Changing a minibinder's interface, round by round

The target is Phage-Barnase-EndoU-ColicinE5/D-RelE like nuclease 3 domain-containing protein, from the Parcubacteria group.

Target sequence: MIKSHPMNTENSGSDILEDQHDLHEIIRQAKSAYDAQEIIHCPFFEGPVTLSADGFYHLTNKPNRQPRNVNEQKLKLRLLKKALRIIRKTGTIQEYRCNMEKFGGPAKDGFTKMKQVEHWAFHHIVGEKKQFLIRVIVRRIGDGKIHFWSVMPHGRIDRQKLYQQGIEVD

Starting binder sequence: MSKEDKRKFYLAEVKLESKSGEIFTAEATLVVDSEGNKRFVFPIDTPTAGYFPKSYEIIKLLN

Backbone model:
């Protein structure tokens, strides 16, 4: 612990508590904005994208219910308004996948249900001087509703090094 | 840990066509991945709904 931080003892515990308080406020404000609407009309689909509770939960937690680290949560939550605006305006798609996936936890008998899961990813450029790519994912499980799933940074245009993944798996 | 990004980014002028034959031109970032797959990424306010890229011209390399 001490080796990963400066020898400033007044900061370590206080910084953690302040980070959690800041995160809680960011979550509350993002949740309020997210809950202000139930659907967004998306031009690409010519139809609705649902703002589900599962979509919001996924900004702060992985599907296995493990919380994302604080900085990752803050990052995704700060991008949320841009993600919703992208869904409202986008007419193009950059990625699509359709796979059979395990959905839900194992039942009492140990079997896990398999469902068709479709993912659409929209890439857009944000920022004026230092432009970067943003990636917004919506998904559909079986014949259900298309709903918001995730948002993430997807690289800076002026840099060659970038963490790159396909459709987010967690 | 991020992998090194091998994508190429180009500023491109893209001609977009609707299914009714309407055409307009817009700037986009052309992203070419390491396998050569091309994606056109538009600014958020570009009105692309109902339009498809028909042709493009590379203006410059961005990275």
């Amino acid at each position: 612990m001490i080796k990963s931080h400066p020898m400033n003892t007044e900061n370590s515990g206080s910084d953690i508590l302040e980070d959690q308080h800041d995160l809680h406020e960011i979550i509350r404000q993002a949740k309020s904005a997210y809950d202000a609407q139930e659907i967004i009309h998306c031009p690409f689909f010519e139809g609705p994208v649902t703002l589900s509770a599962d979509g919001f939960y996924h900004l702060t937690n992985k599907p296995n219910r493990q919380p994302r680290n604080v900085n990752e949560q803050k990052l995704k939550l700060r991008l949320l308004k841009k993600a919703l605006r992208i869904i409202r305006k986008t007419g193009t798609i950059q990625e699509y996948r359709c796979n059979m996936e395990k959905f839900g936890g194992p039942a009492k008998d140990g079997f896990t249900k398999m469902k068709q899961v479709e993912h659409w990813a929209f890439h857009h450029i944000v920022g004026e001087k230092k432009q970067f790519l943003i990636r917004v994912i919506v998904r559909r499980i079986g014949d259900g509703k298309i709903h918001f799933w995730s948002v993430m940074p997807h690289g800076r245009i002026d840099r060659q090094k970038l963490y790159q993944q396909g459709i987010e798996v967690d | 840990m991020s992998k090194e990004d091998k994508r190429k980014f180009y500023l491109a002028e893209v001609k977009l066509e609707s299914k009714s034959g309407e055409i307009f031109t817009a700037e986009a970032t052309l992203v070419v991945d390491s396998e050569g797959n091309k994606r056109f990424v538009f600014p958020i306010d570009t009105p692309t709904a109902g339009y498809f890229p028909k042709s493009y011209e590379i203006i410059k390399l961005l990275n």

All structures and binding effects here are computed rather than measured.

Round 1. According to the structural model, R39G greatly decreases binding relative to the parent, meaning the best design so far, here the starting binder. In the binder's third strand, Arg39 rests against target Gln94 and hydrogen-bonds to its backbone. With glycine, the binder cannot be placed reliably on the target. Losing the side chain probably costs packing and may also loosen the strand. The parent stays.

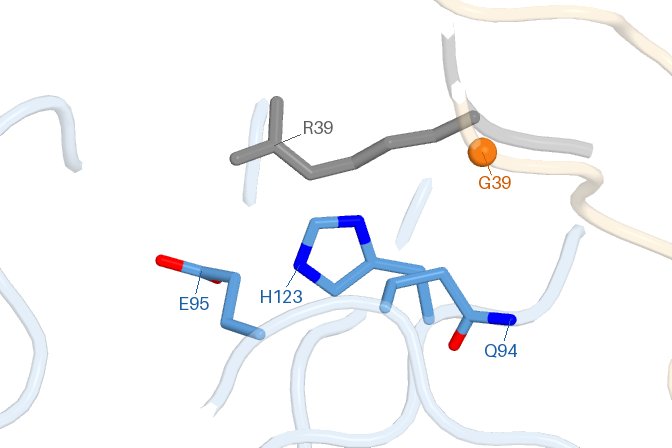
R39G beside target Gln94, Glu95 and His123, with the old side chain in gray, the new residue in orange and target residues in blue. Throughout, dashed lines are the polar contacts of just the one model drawn; the text counts only contacts that most of the models share.

Round 2. D5K with F9L is a large predicted regression from the parent. In the binder's first strand, Asp5 lies against target Lys161, and Phe9 against target Leu133 and Ile157. The variant has no dependable bound model. Lysine could repel Lys161, and leucine could underfill the hydrophobic patch, but their effects cannot be separated. Neither is kept.

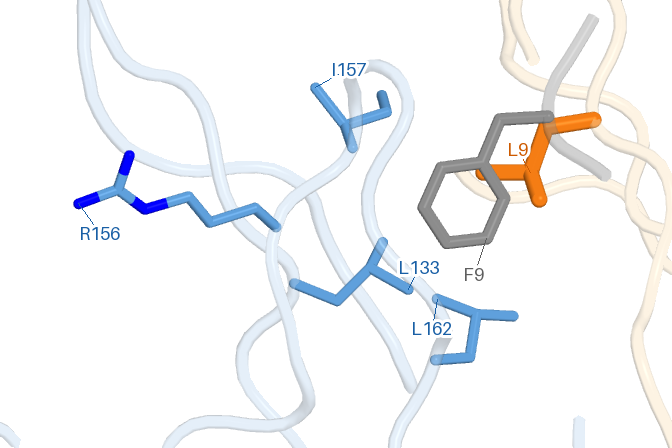
F9L with target Leu133, Arg156, Ile157 and Leu162.

Round 3. Predicted affinity after A49L is sharply reduced. Binder Ala49 sits in a loop and touches target Pro43, whereas the leucine variant finds no convincing placement. A space that suits a methyl group may be too tight for leucine, and alanine stays.

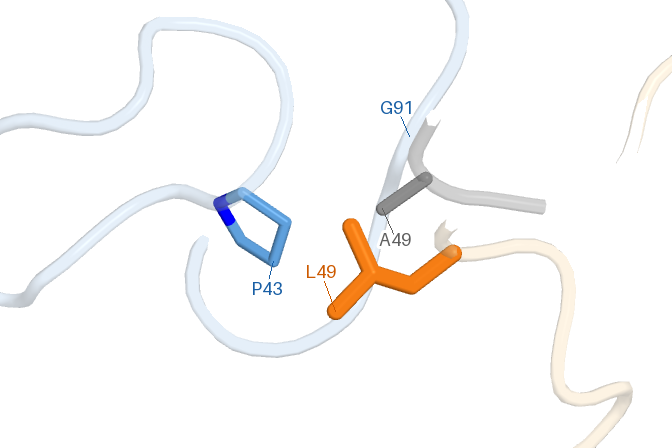
A49L with target Pro43 and Gly91.

Round 4. Given A49I, the variant is expected to fall far short of the parent in binding. Again, alanine's contact with target Pro43 gives way to an uncertain complex. Isoleucine branches closer to the backbone than leucine, yet both fare badly, suggesting that their shared bulk is the trouble. The change is dropped.

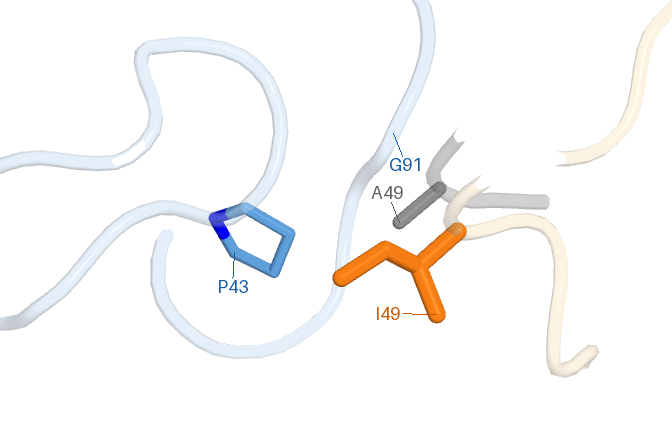
A49I with target Pro43 and Gly91.

Round 5. Here I44D with D45W greatly lowers modelled binding. In the parent's loop, Ile44 nestles against target Arg85, Ile86 and Lys89, while Asp45 forms salt bridges with that same arginine and lysine. The variant's contacts cannot be trusted. Aspartate at 44 might seem suited to basic neighbours, but it gives up hydrophobic surface, and tryptophan at 45 cannot form salt bridges. Either loss could matter, and the parent stands.

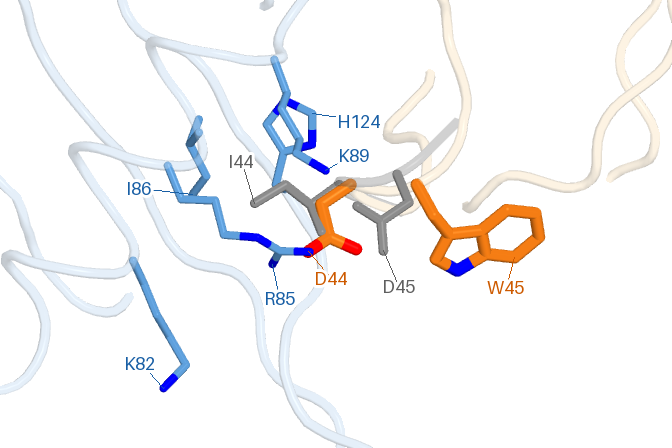
I44D and D45W laid onto the parent's pose, with target Arg85, Ile86 and Lys89.

Round 6. F40D with D45W is predicted to make the binder bind far worse. Binder Phe40, in the third strand, hydrogen-bonds through its backbone to target Gln94. Aspartate retains those backbone atoms but favors strands less, while tryptophan again removes the charge that pairs with target Arg85 and Lys89. With no reliable complex, both explanations remain inferences. Neither change is kept.

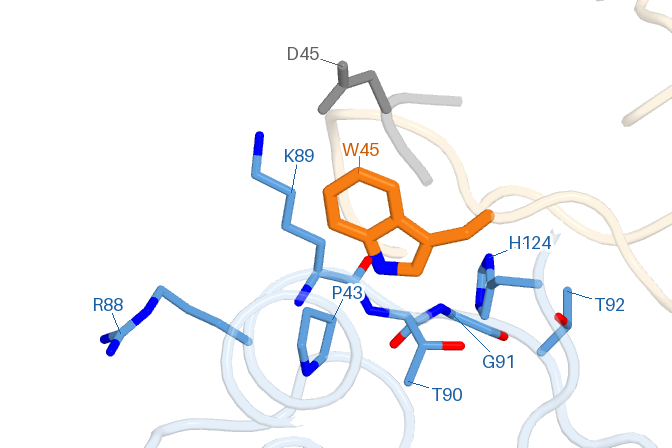
D45W laid onto the parent's pose, with target residues including Arg88, Lys89 and Thr90.

Round 7. According to the model, V41M with N63V greatly decreases binding. Val41, in the binder's third strand, fits among target His123, His124, Ile125 and Leu133, while the binder's terminal Asn63 only grazes target Ile157. The variant has no clear placement. Putting a longer, flexible methionine into valine's snug site is the likelier cause, though it is not tested alone. The parent stays.

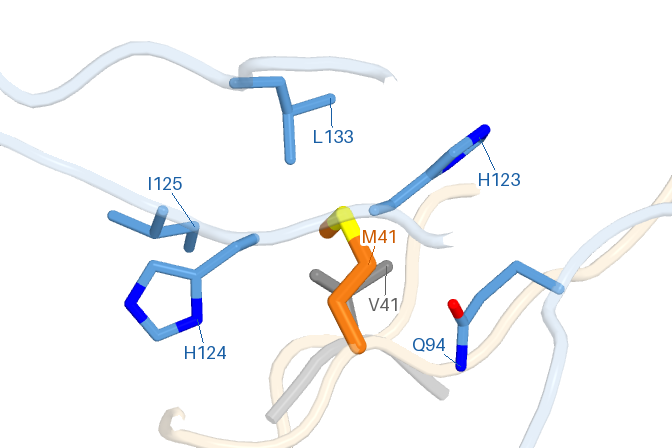
V41M with target His123, His124, Ile125 and Leu133.

Round 8. F9Y with I44A marks a steep decline from the parent in computed binding. Tyrosine adds a polar hydroxyl where binder Phe9 meets target Leu133 and Ile157, and alanine removes most of the side chain lying against target Arg85, Ile86 and Lys89. Either could spoil hydrophobic packing, but the complex is too uncertain to show how. Both are dropped.

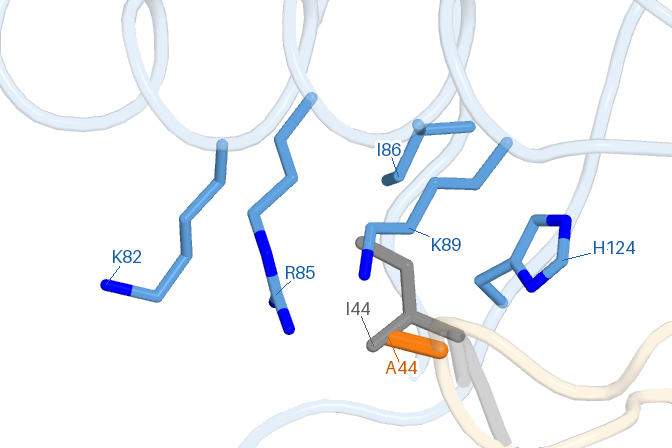
I44A laid onto the parent's pose, with target Arg85, Ile86 and Lys89.

Round 9. Predicted affinity after S2Y with D5N is improved. Ser2, in the binder's opening loop, has no lasting target contact, whereas Tyr2 reaches target Tyr163. Binder residue 5 trades target Lys161 for Gln164, and binder Thr29, in the second strand, gains contact with target Ile125. The added packing may explain the gain, although neither change can take sole credit. This variant becomes the parent.

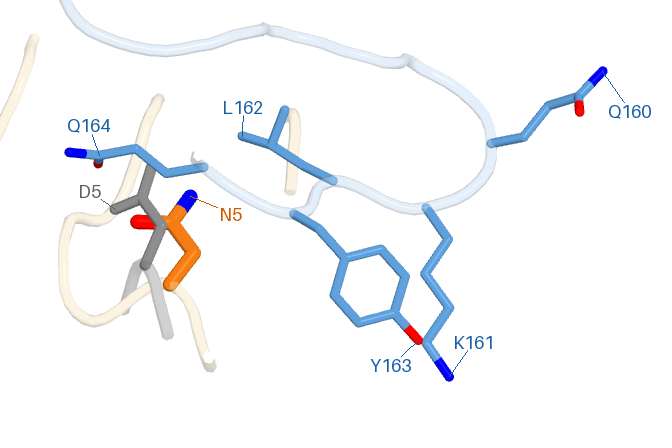
D5N with the target stretch from Gln160 to Gln164.

Round 10. Given I44L, the variant is expected to surpass the parent in binding. In this parent, Ile44 contacts target Ile86, Lys89 and His124; leucine holds these and also reaches Arg85. Binder Arg7 gains a backbone hydrogen bond to target Gln160, while binder Asp45 loses its salt bridge to Lys89. The same hydrophobic bulk, branched farther out, seems to fit better. Leu44 is carried forward.

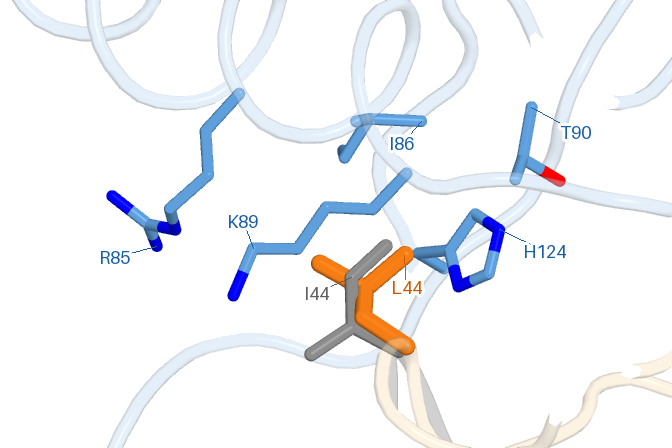
I44L with target Arg85, Ile86, Lys89, Thr90 and His124.

Round 11. Here Y2S with L44Y sharply lowers predicted binding. Serine removes the binder ring that meets target Tyr163, and tyrosine replaces the leucine set against target Arg85, Ile86, Lys89 and His124. No credible bound arrangement emerges. Since the starting binder docks with Ser2, suspicion falls on the large, rigid ring at 44, without proof. The parent is retained.

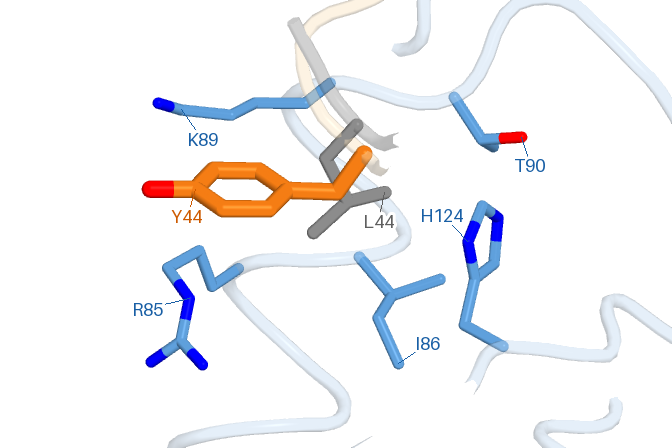
L44Y laid onto the parent's pose, with target Arg85, Ile86, Lys89 and His124.

Round 12. With Y2F, the binder is predicted to bind about as well as the parent. Unlike Tyr2, Phe2 has no steady hold on target Tyr163. Binder Asp45 regains its salt bridge with target Lys89, and binder Arg7 loses its backbone bond to target Gln160. These shifts may offset one another, or the Tyr163 contact may be worth little in this parent. Tyr2 stays.

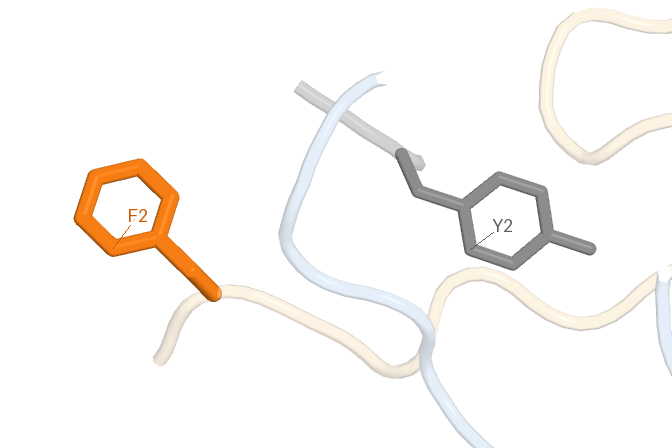
Y2F with the old binder laid onto the new pose and no target residue close enough to draw.

Round 13. According to the structural model, M1E with N5E increases binding. In the current parent, Met1 has no stable contact and Asn5 only brushes target Gln160 and Leu162. Glu1 just skims target Gln164 and Gln165, but Glu5 pairs backbone to backbone with Leu162 and hydrogen-bonds to Gln164. Binder Lys3 also pairs with the backbone of Gln164, and binder Tyr2 spreads onto Gln164 and Gln165, although binder Arg7 loses a backbone bond to Gln160 in this comparison. The first strand appears to zip up along the target, a plausible source of the gain. Both changes are carried forward, with their separate shares unknown.

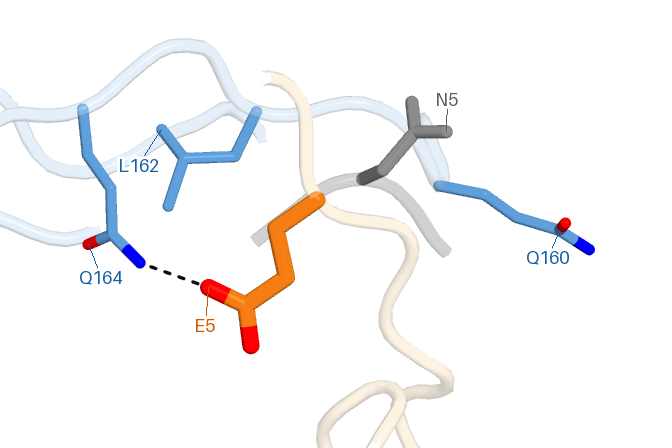
N5E with target Gln160, Leu162 and Gln164.

Round 14. Y2E with R7L is a large step back from the parent in predicted binding. Binder Glu2 loses tyrosine's contacts with target Tyr163, Gln164 and Gln165. Binder Leu7 still touches target Leu162, but lacks Arg7's hydrogen bonds to the backbones of target His154 and Gln160, the latter present in this view of the parent. The backbone pairing of binder Lys3 and Glu5 also disappears, as does binder Glu4's contact with Tyr163, while binder Asn63 gains contact with Gln160. One or both replaced residues probably hold the strand in place, and both are retained.

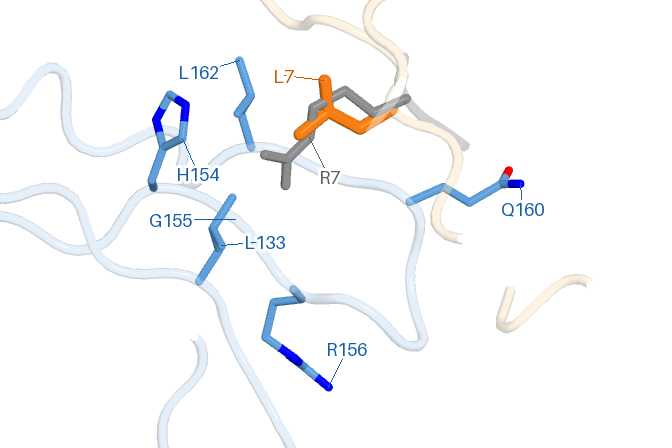
R7L with target residues including His154, Gln160 and Leu162.

Round 15. Computed affinity after R39K is essentially unchanged. Binder Arg39 lies against target Gln94 and Glu95; lysine lies against Gln94 and His123 and gives up the hydrogen bond to the Gln94 backbone. Set beside glycine in round 1, this suggests that a long, positively charged side chain matters more than that particular bond. The parent keeps Arg39.

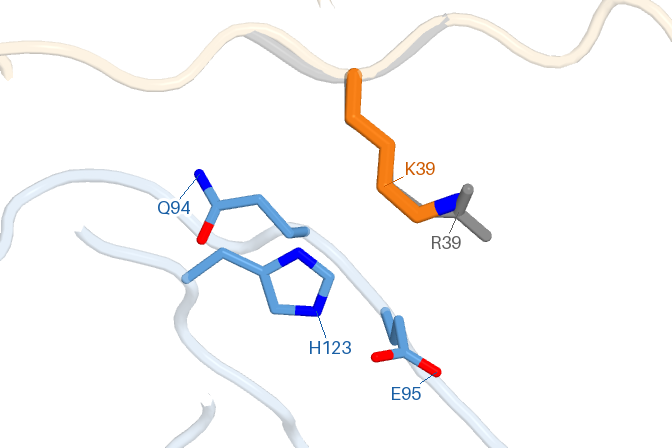
R39K with target Gln94, Glu95 and His123.

Round 16. Given F9L with L44Y, the variant is expected to bind far less well than the parent. Binder Phe9 covers target Leu133 and Ile157, and binder Leu44 sits among target Arg85, Ile86, Lys89, Thr90 and His124. The variant cannot be placed with confidence, perhaps because one site is underfilled and the other crowded. Each change has appeared in another losing pair, but never alone. The parent stays.

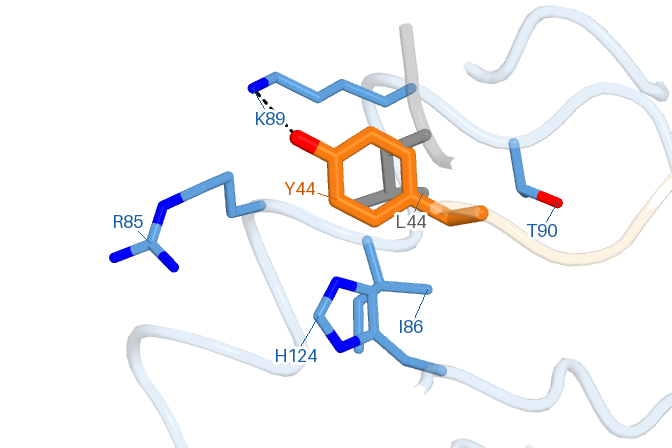
L44Y with target Arg85, Ile86, Lys89, Thr90 and His124.

The best design overall comes from round 13. It differs from the start by M1E, S2Y, D5E and I44L, and is predicted to bind far better, with a confidently modelled interface.

Final binder sequence: EYKEEKRKFYLAEVKLESKSGEIFTAEATLVVDSEGNKRFVFPLDTPTAGYFPKSYEIIKLLN

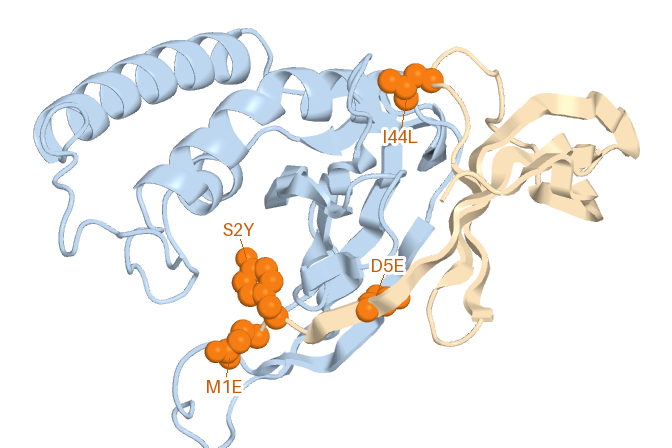
The final complex, with the target in pale blue, the binder in pale orange and side chains that differ from the start as orange spheres.

The predictions favor a binder whose first strand pairs with the target's backbone from Gln160 to Gln164, here through Lys3, Glu5 and Arg7. Around that pairing, they favor an aromatic residue at binder position 2, arginine at 7 reaching target His154, and phenylalanine at 9 over target Leu133 and Ile157, although this evidence comes mostly from paired changes.

Farther along the binder, they favor a long basic side chain at 39 against target Gln94, leucine at 44 against target Ile86 and its neighbours, and a small alanine at 49 beside target Pro43. The best design also keeps a compact Val41 against target His123 to Ile125, flanked by backbone hydrogen bonds from binder Phe40 and Phe42. The clearest things to avoid are glycine at 39 and bulk at 49. Paired changes also caution against a charged, tiny or aromatic residue at 44, aspartate at 40, methionine at 41 and tryptophan at 45.